User: Which surface does this minibinder cover on its target, a MerR family DNA-binding transcriptional regulator from Fulvivirgaceae?

Target: MLIGELAQKTNLSRHTIRFYEKLGLIQVPAKSRRKNNYKEYPEETLNRITAIKEITAKGFTLKEARGIITLVNNGTLDAERGRKYLSKKLNLVQKQIDDLTRTKNNLLMMIEQCGTEACEVAQILHGKKIEAETA

Starting binder: NGSDEEDDRALDLFMEAAEKEGISDDHMARLFQAMGDEQFEEAGDIALQIKMSFGDAEASNIVLERLTDLAEILSPDVAQALREYLAAN

This is the structural model for those sequences.
Amino acid sequence: MLIGELAQKTNLSRHTIRFYEKLGLIQVPAKSRRKNNYKEYPEETLNRITAIKEITAKGFTLKEARGIITLVNNGTLDAERGRKYLSKKLNLVQKQIDDLTRTKNNLLMMIEQCGTEACEVAQILHGKKIEAETA
Amino acid sequence: NGSDEEDDRALDLFMEAAEKEGISDDHMARLFQAMGDEQFEEAGDIALQIKMSFGDAEASNIVLERLTDLAEILSPDVAQALREYLAAN
């Protein structure tokens, strides 16, 4: 199928598909590319993109999705390895939540300070400078 | 649309700038998808997340200029909406 049909069936933009190809997430067919015809993508490409979309929708990165698909295709991913991989991903996501929670709490404290004379954010936002006095 | 060669060159130039500056492939994929779907607010939010990920204002400006160049190739309307969103935020 041509890139226009692939984009329609995957609900991806043509540029997203070209980006995936340049990253090696999808492979160009062994047939000659860009000779005298537009590039043709086999049905396998549709299935691969669909798998990538499903995996990334669950919060995995493109690199992680590529790795998962490789393990599945090689027949090396079983239920036990899958559970261990998911547990490691969960721990990484929890760390991200903890980091973002700290950032949120810092912002809330800074916003609360804007109800007082100690508001540093108002000085930055209104004056575009931190107070010039040293010491 | 421009030619496939022009599109590929613009994409290569942006990917080269993005790789040099450490932009994640996932941010890039989400950005291209949002732009292709004409989700201008989401595309603008992703572009701002990219801008804020840099500690160097000059590096972020270079990447955003390359992004604007790519968006112009996709559609002048997409490029204009993205520029307006970034200017407002």
């Amino acid at each position: 199928m041509l890139i226009g049909e692939l984009a329609q069936k995957t609900n991806l933009s043509r540029h997203t598909i070209r980006f995936y190809e340049k990253l090696g997430l999808i492979q160009v067919p062994a047939k000659s590319r860009r000779k005298n015809n537009y590039k043709e993508y086999p049905e396998e490409t549709l299935n691969r993109i669909t798998a990538i979309k499903e995996i990334t929708a669950k919060g995995f990165t493109l690199k992680e999705a590529r790795g998962i698909i490789t393990l599945v295709n090689n027949g090396t991913l079983d239920a036990e390895r899958g559970r261990k991989y998911l547990s490691k991903k969960l721990n990484l996501v929890q760390k991200q939540i903890d980091d973002l929670t700290r950032t949120k709490n810092n912002l809330l404290m800074m916003i609360e300070q804007c109800g007082t004379e100690a508001c540093e954010v108002a000085q930055i936002l209104h004056g575009k400078k931190i107070e010039a006095e040293t010491a | 649309n421009g030619s496939d060669e022009e599109d590929d060159r613009a994409l290569d130039l942006f990917m080269e700038a993005a790789e040099k500056e450490g932009i994640s492939d996932d941010h890039m994929a989400r950005l291209f998808q949002a732009m292709g779907d004409e989700q201008f607010e989401e595309a603008g939010d992703i572009a701002l997340q990219i801008k804020m990920s840099f500690g160097d204002a000059e590096a972020s400006n270079i990447v955003l200029e390359r992004l604007t160049d790519l968006a112009e190739i996709l559609s002048p309307d997409v490029a204009q909406a993205l520029r307006e969103y970034l200017a407002a935020n």

Advisor: It covers a helix bearing the target's His15, Thr16, Arg18, Phe19, Lys22 and Leu23, the loop before it, and a patch at Thr61 and Leu62. Binder helix 1 faces the positive charges, helix 2 lies across Phe19, and helix 4 reaches His15. All structures and outcomes here are computed predictions, untested by experiment. Each variant is compared with the template, the best design so far.

User: What does D4E+Q33Y do, in helices 1 and 2?

Advisor: It ranks lower. In the template, binder Asp4 forms a salt bridge with target Arg18, while binder Gln33 hydrogen-bonds to the target's Thr16 and the backbone of Asn11 and Ser13. The variant cannot be placed reliably. A bulky tyrosine may disrupt those bonds, but the two mutations' effects cannot be separated.

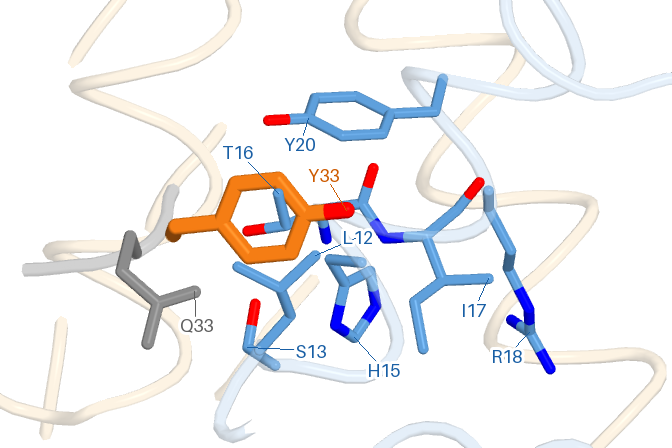
Q33Y laid onto the template's pose, with the old side chain gray, the new one orange, and target residues including Ser13 and Thr16 blue. Only one of the repeated predictions is pictured each time, with dashes for its possible hydrogen bonds; the text goes by what most predictions agree on, which may be fewer bonds.

User: And D12A, in helix 1?

Advisor: It is predicted to be neutral. Binder Asp12 forms a salt bridge with target Lys22, whereas alanine makes no lasting contact. That charge pair may add little, as is common where water competes for both partners.

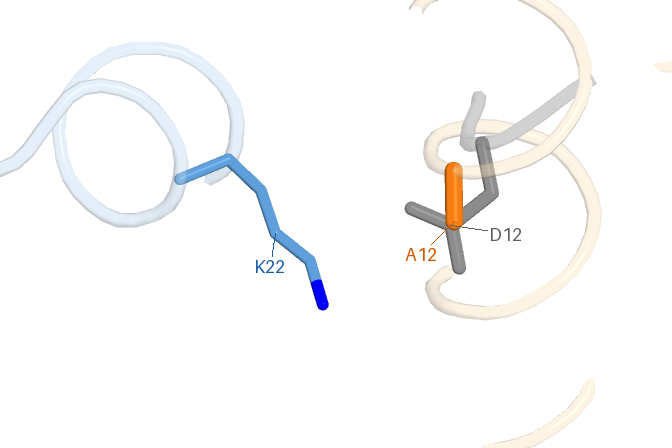
D12A beside target Lys22.

User: How does G36Y fare, in helix 2?

Advisor: Predicted affinity is lower. Binder Gly36 only grazes target Ser13, and with tyrosine the binding arrangement becomes uncertain. There may be little room for a side chain beside this target loop.

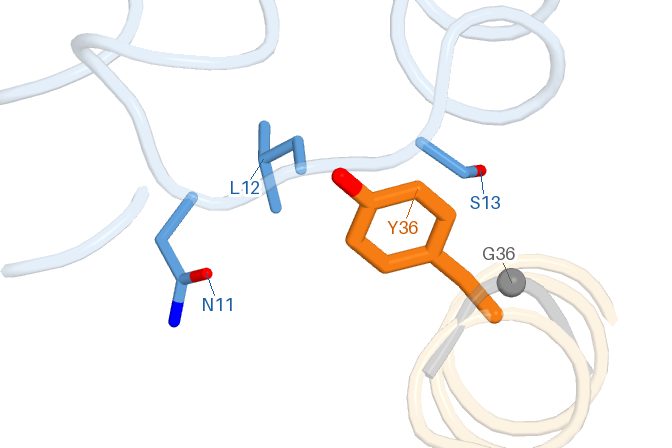
G36Y with target Asn11, Leu12 and Ser13.

User: What about Q33K alone?

Advisor: It is predicted to be deleterious. The amide of binder Gln33 can both donate and accept hydrogen bonds, which suits the target's loop backbone and Thr16. Lysine is longer, charged and only a donor, so it probably cannot reproduce that pattern. No dependable pose emerges for it.

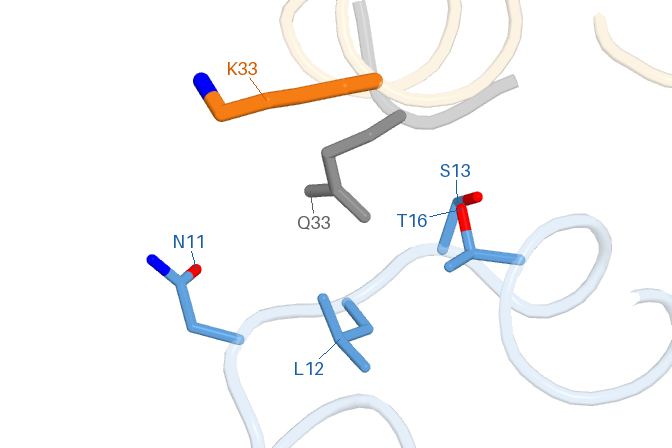
Q33K with target Asn11, Leu12, Ser13 and Thr16.

User: What happens with D25F, early in helix 2?

Advisor: It ranks about the same, so the starting design remains the template. Binder Asp25 rests against target Phe19 and Leu23. Phenylalanine keeps these contacts and also reaches target Leu62 and Lys63. A ring looks well suited to this largely hydrophobic patch, and the contacts do not explain why it brings no gain.

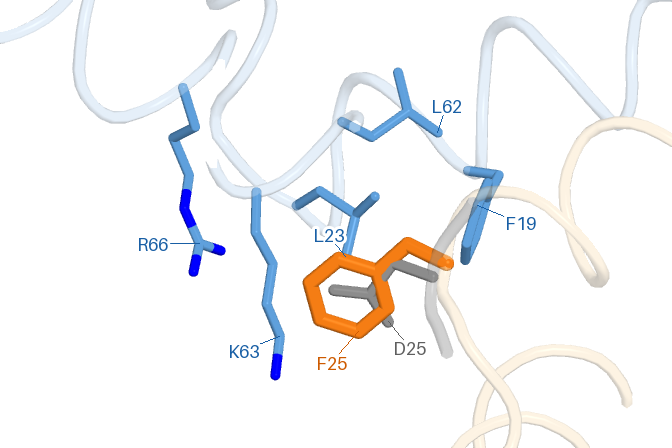
D25F among target Phe19, Leu23, Leu62, Lys63 and Arg66.

User: And F54I, in a binder loop?

Advisor: Predicted affinity is higher, and this variant becomes the template. Neither phenylalanine nor isoleucine makes a persistent contact with the target here, so the contacts offer no explanation. An effect on the binder's own fold is one possibility.

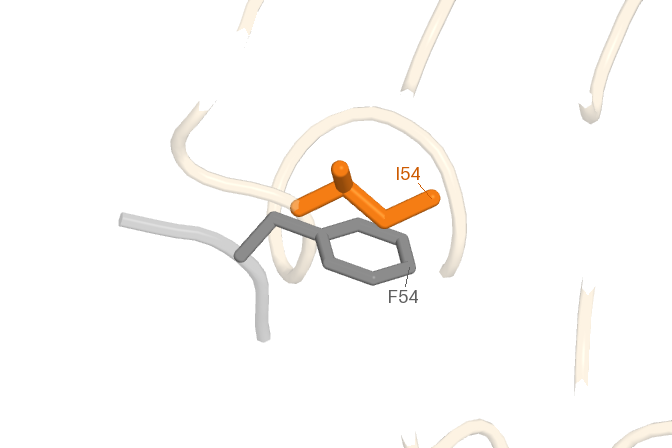
F54I, with no target residue near enough to draw.

User: What does D26Y do, in helix 2?

Advisor: It ranks far lower. Binder Asp26 lies against target Thr61 and Leu62 and hydrogen-bonds to the Leu62 backbone. With tyrosine, the binder has no well-defined placement. A short carboxylate is a good partner for a backbone NH, and a large ring probably cannot supply that geometry.

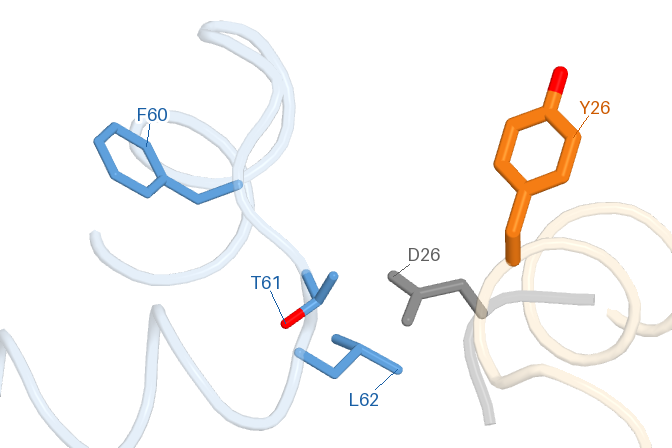
D26Y laid onto the template's pose, beside target Phe60, Thr61 and Leu62.

User: How about M15Y+Q33V, in helices 1 and 2?

Advisor: Predicted affinity is much lower. In the template, binder Met15 leans on target Phe19 and Lys22, and binder Gln33 bonds to the target's loop and Thr16. The variant's pose is unresolved. Valine cannot make side-chain hydrogen bonds, and tyrosine is less adaptable than methionine, so either mutation could contribute.

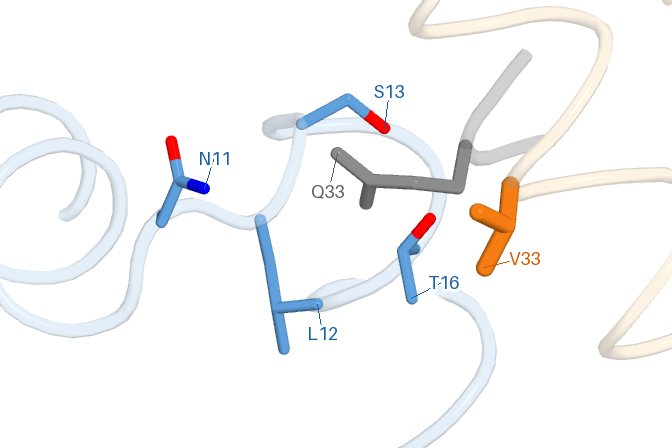
Q33V with target Asn11, Leu12, Ser13 and Thr16.

User: And M15E+F32S, in the same two helices?

Advisor: The pair is predicted to be strongly deleterious. Binder Met15 and Phe32 both cover target Phe19, and Phe32 also touches target His15. No trustworthy complex is obtained for the variant. A charged residue and a small polar one plausibly leave Phe19 without its hydrophobic cover, though their separate shares are unknown.

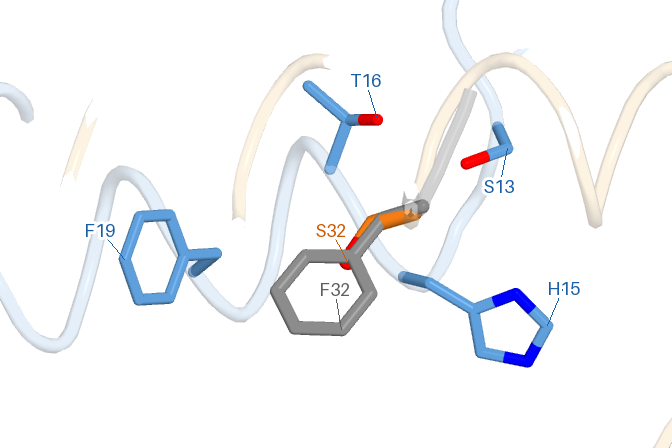
F32S with target Ser13, His15, Thr16 and Phe19.

User: What comes of D26Y+M28V, both in helix 2?

Advisor: This ranks far below the template. Binder Asp26 normally bonds to the backbone of target Leu62, and binder Met28 meets target Phe19, but the variant's contacts cannot be read with confidence. D26Y alone already gives a large drop, so this says little about whether the shorter valine is tolerated.

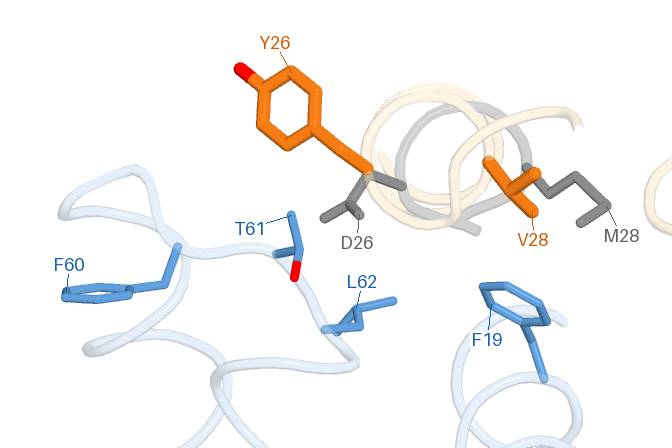
D26Y+M28V with target Phe19, Phe60, Thr61 and Leu62.

User: What about F32N+L70S, in helices 2 and 4?

Advisor: Predicted affinity is far lower. Binder Asn32 keeps the backbone hydrogen bond to target Ser13 and the contact with His15, but loses Phe19. Binder Leu70 sits against target His15, which serine only brushes. A new contact between binder Asp7 and target Arg18 does not compensate. Lost nonpolar packing is a likely cause, though neither mutation is isolated.

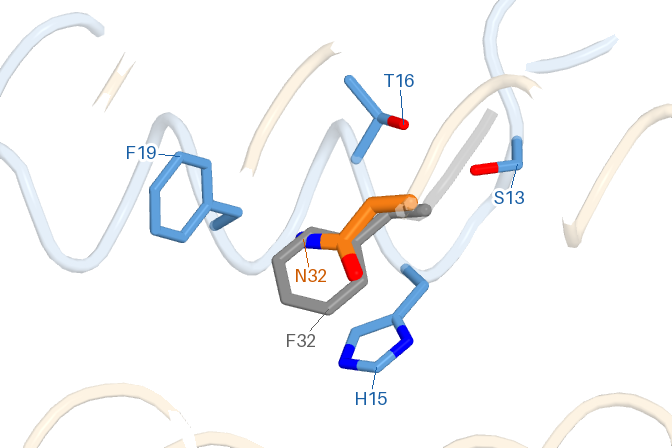
F32N with target Ser13, His15, Thr16 and Phe19.

User: How does D12E compare?

Advisor: Its rank is essentially unchanged, and the template keeps Asp12. Both acids lie against target Lys22 and form a salt bridge with it. Together with the alanine variant, this suggests a tolerant position where neither length nor charge matters much.

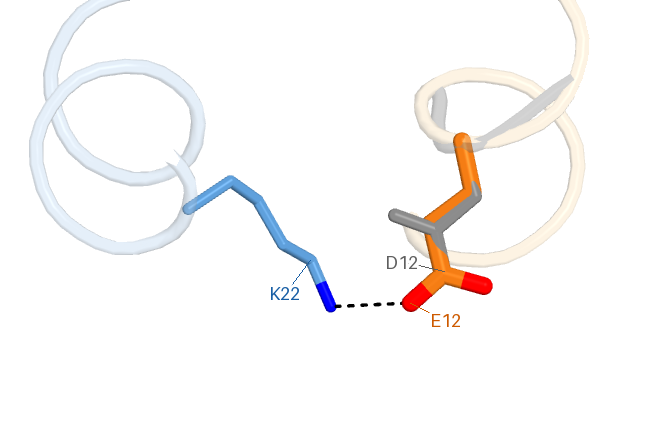
D12E beside target Lys22.

User: And F32I?

Advisor: It is predicted to be beneficial, and joins F54I in the template. Binder Phe32 contacts target His15 and Phe19, and isoleucine keeps both while also touching Thr16. Its backbone bond to target Ser13 disappears, as do binder Asp7's salt bridge to target Arg18 and binder Asp25's contact with target Phe19. A compact hydrophobic side chain may fit this spot better while preserving the nonpolar surface that serine and asparagine lack.

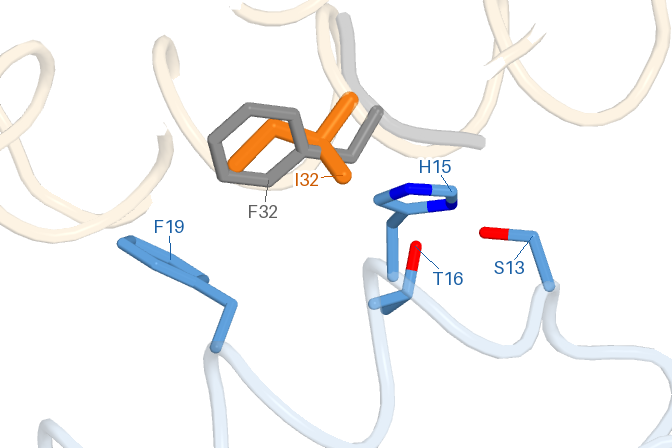
F32I with target Ser13, His15, Thr16 and Phe19.

User: What does L11I do, in helix 1?

Advisor: Predicted affinity stays about level, so leucine is retained. Binder Leu11 touches target Arg18, Phe19 and Lys22, while isoleucine touches His15 and Lys22. These equally sized hydrophobic residues seem to trade one set of contacts for a comparable one.

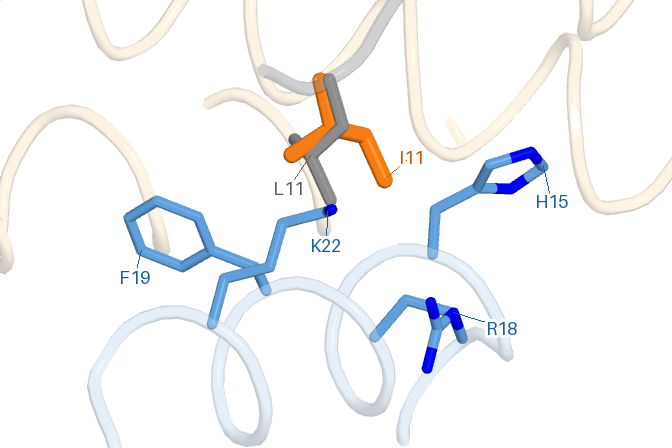
L11I with target His15, Arg18, Phe19 and Lys22.

User: How does D7E+L74I fare, in helices 1 and 4?

Advisor: It ranks higher, and both mutations are carried forward. In the preceding template, binder Asp7 pairs with target Arg14. Glu7 instead forms a salt bridge with target Arg18, hydrogen-bonds to His15 and lies against both, while binder Asp8 loses its bridge to Arg18. Binder residue 74 touches target His15 as either leucine or isoleucine. Glutamate's extra reach is a plausible explanation, but Ile74 may also contribute.

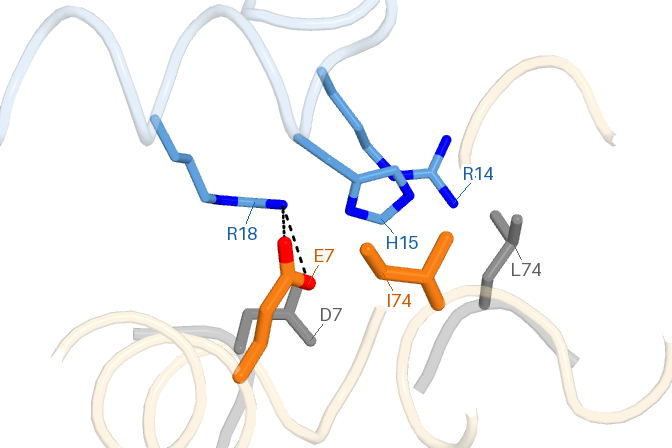
D7E+L74I with target Arg14, His15 and Arg18.

User: And G36T?

Advisor: It is predicted to be deleterious. Binder Gly36 is only in glancing contact with target Ser13 and His15, whereas threonine presses against both and hydrogen-bonds to Ser13. Binder Glu7 also gains a salt bridge to target Arg14, but binder Gln33 loses its backbone hydrogen bond to target Thr16. As with tyrosine, added bulk may keep helix 2 from seating closely, outweighing the new contacts.

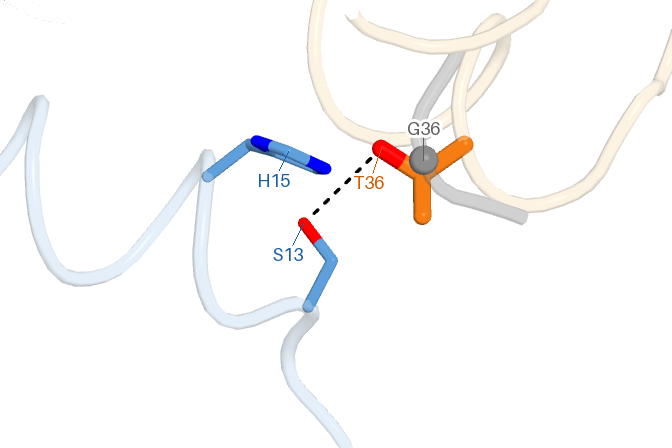
G36T beside target Ser13 and His15.

User: Which design is best overall?

Advisor: The one carrying D7E+F32I+F54I+L74I. It ranks far higher than the start, and its interface is predicted with confidence.

Final binder: NGSDEEEDRALDLFMEAAEKEGISDDHMARLIQAMGDEQFEEAGDIALQIKMSIGDAEASNIVLERLTDLAEIISPDVAQALREYLAAN

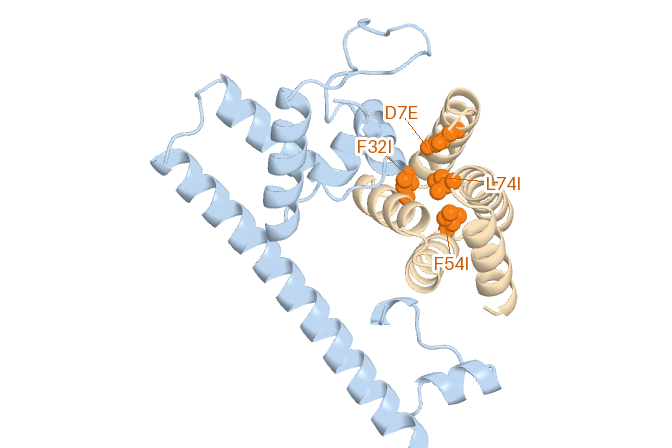
The whole final complex, with the target pale blue, the binder pale orange, and the side chains of D7E+F32I+F54I+L74I as orange spheres.

User: What does this target want from a binder?

Advisor: The predictions favor hydrophobic cover over target Phe19 and His15, flanked by precise polar contacts. Binder Leu11, Met15, Met28, Ala29 and Ile32 surround Phe19, with isoleucine preferred to phenylalanine at position 32. On the flanks, they favor binder Asp26 against the backbone of target Leu62, and binder Gln33 against target Ser13 and Thr16. Binder Glu7 and Ile74 are favored as a pair around target His15, with the acid also reaching Arg18, and Ile54 is favored away from the interface.

They disfavor tyrosine at binder position 26, replacing Gln33, and adding bulk at Gly36. Polar replacements at binder positions 15, 32 and 70 also fare badly, although these appear only in double mutants. Binder positions 11, 12 and 25 tolerate the mutations tried, and extra contacts alone do not ensure higher predicted affinity.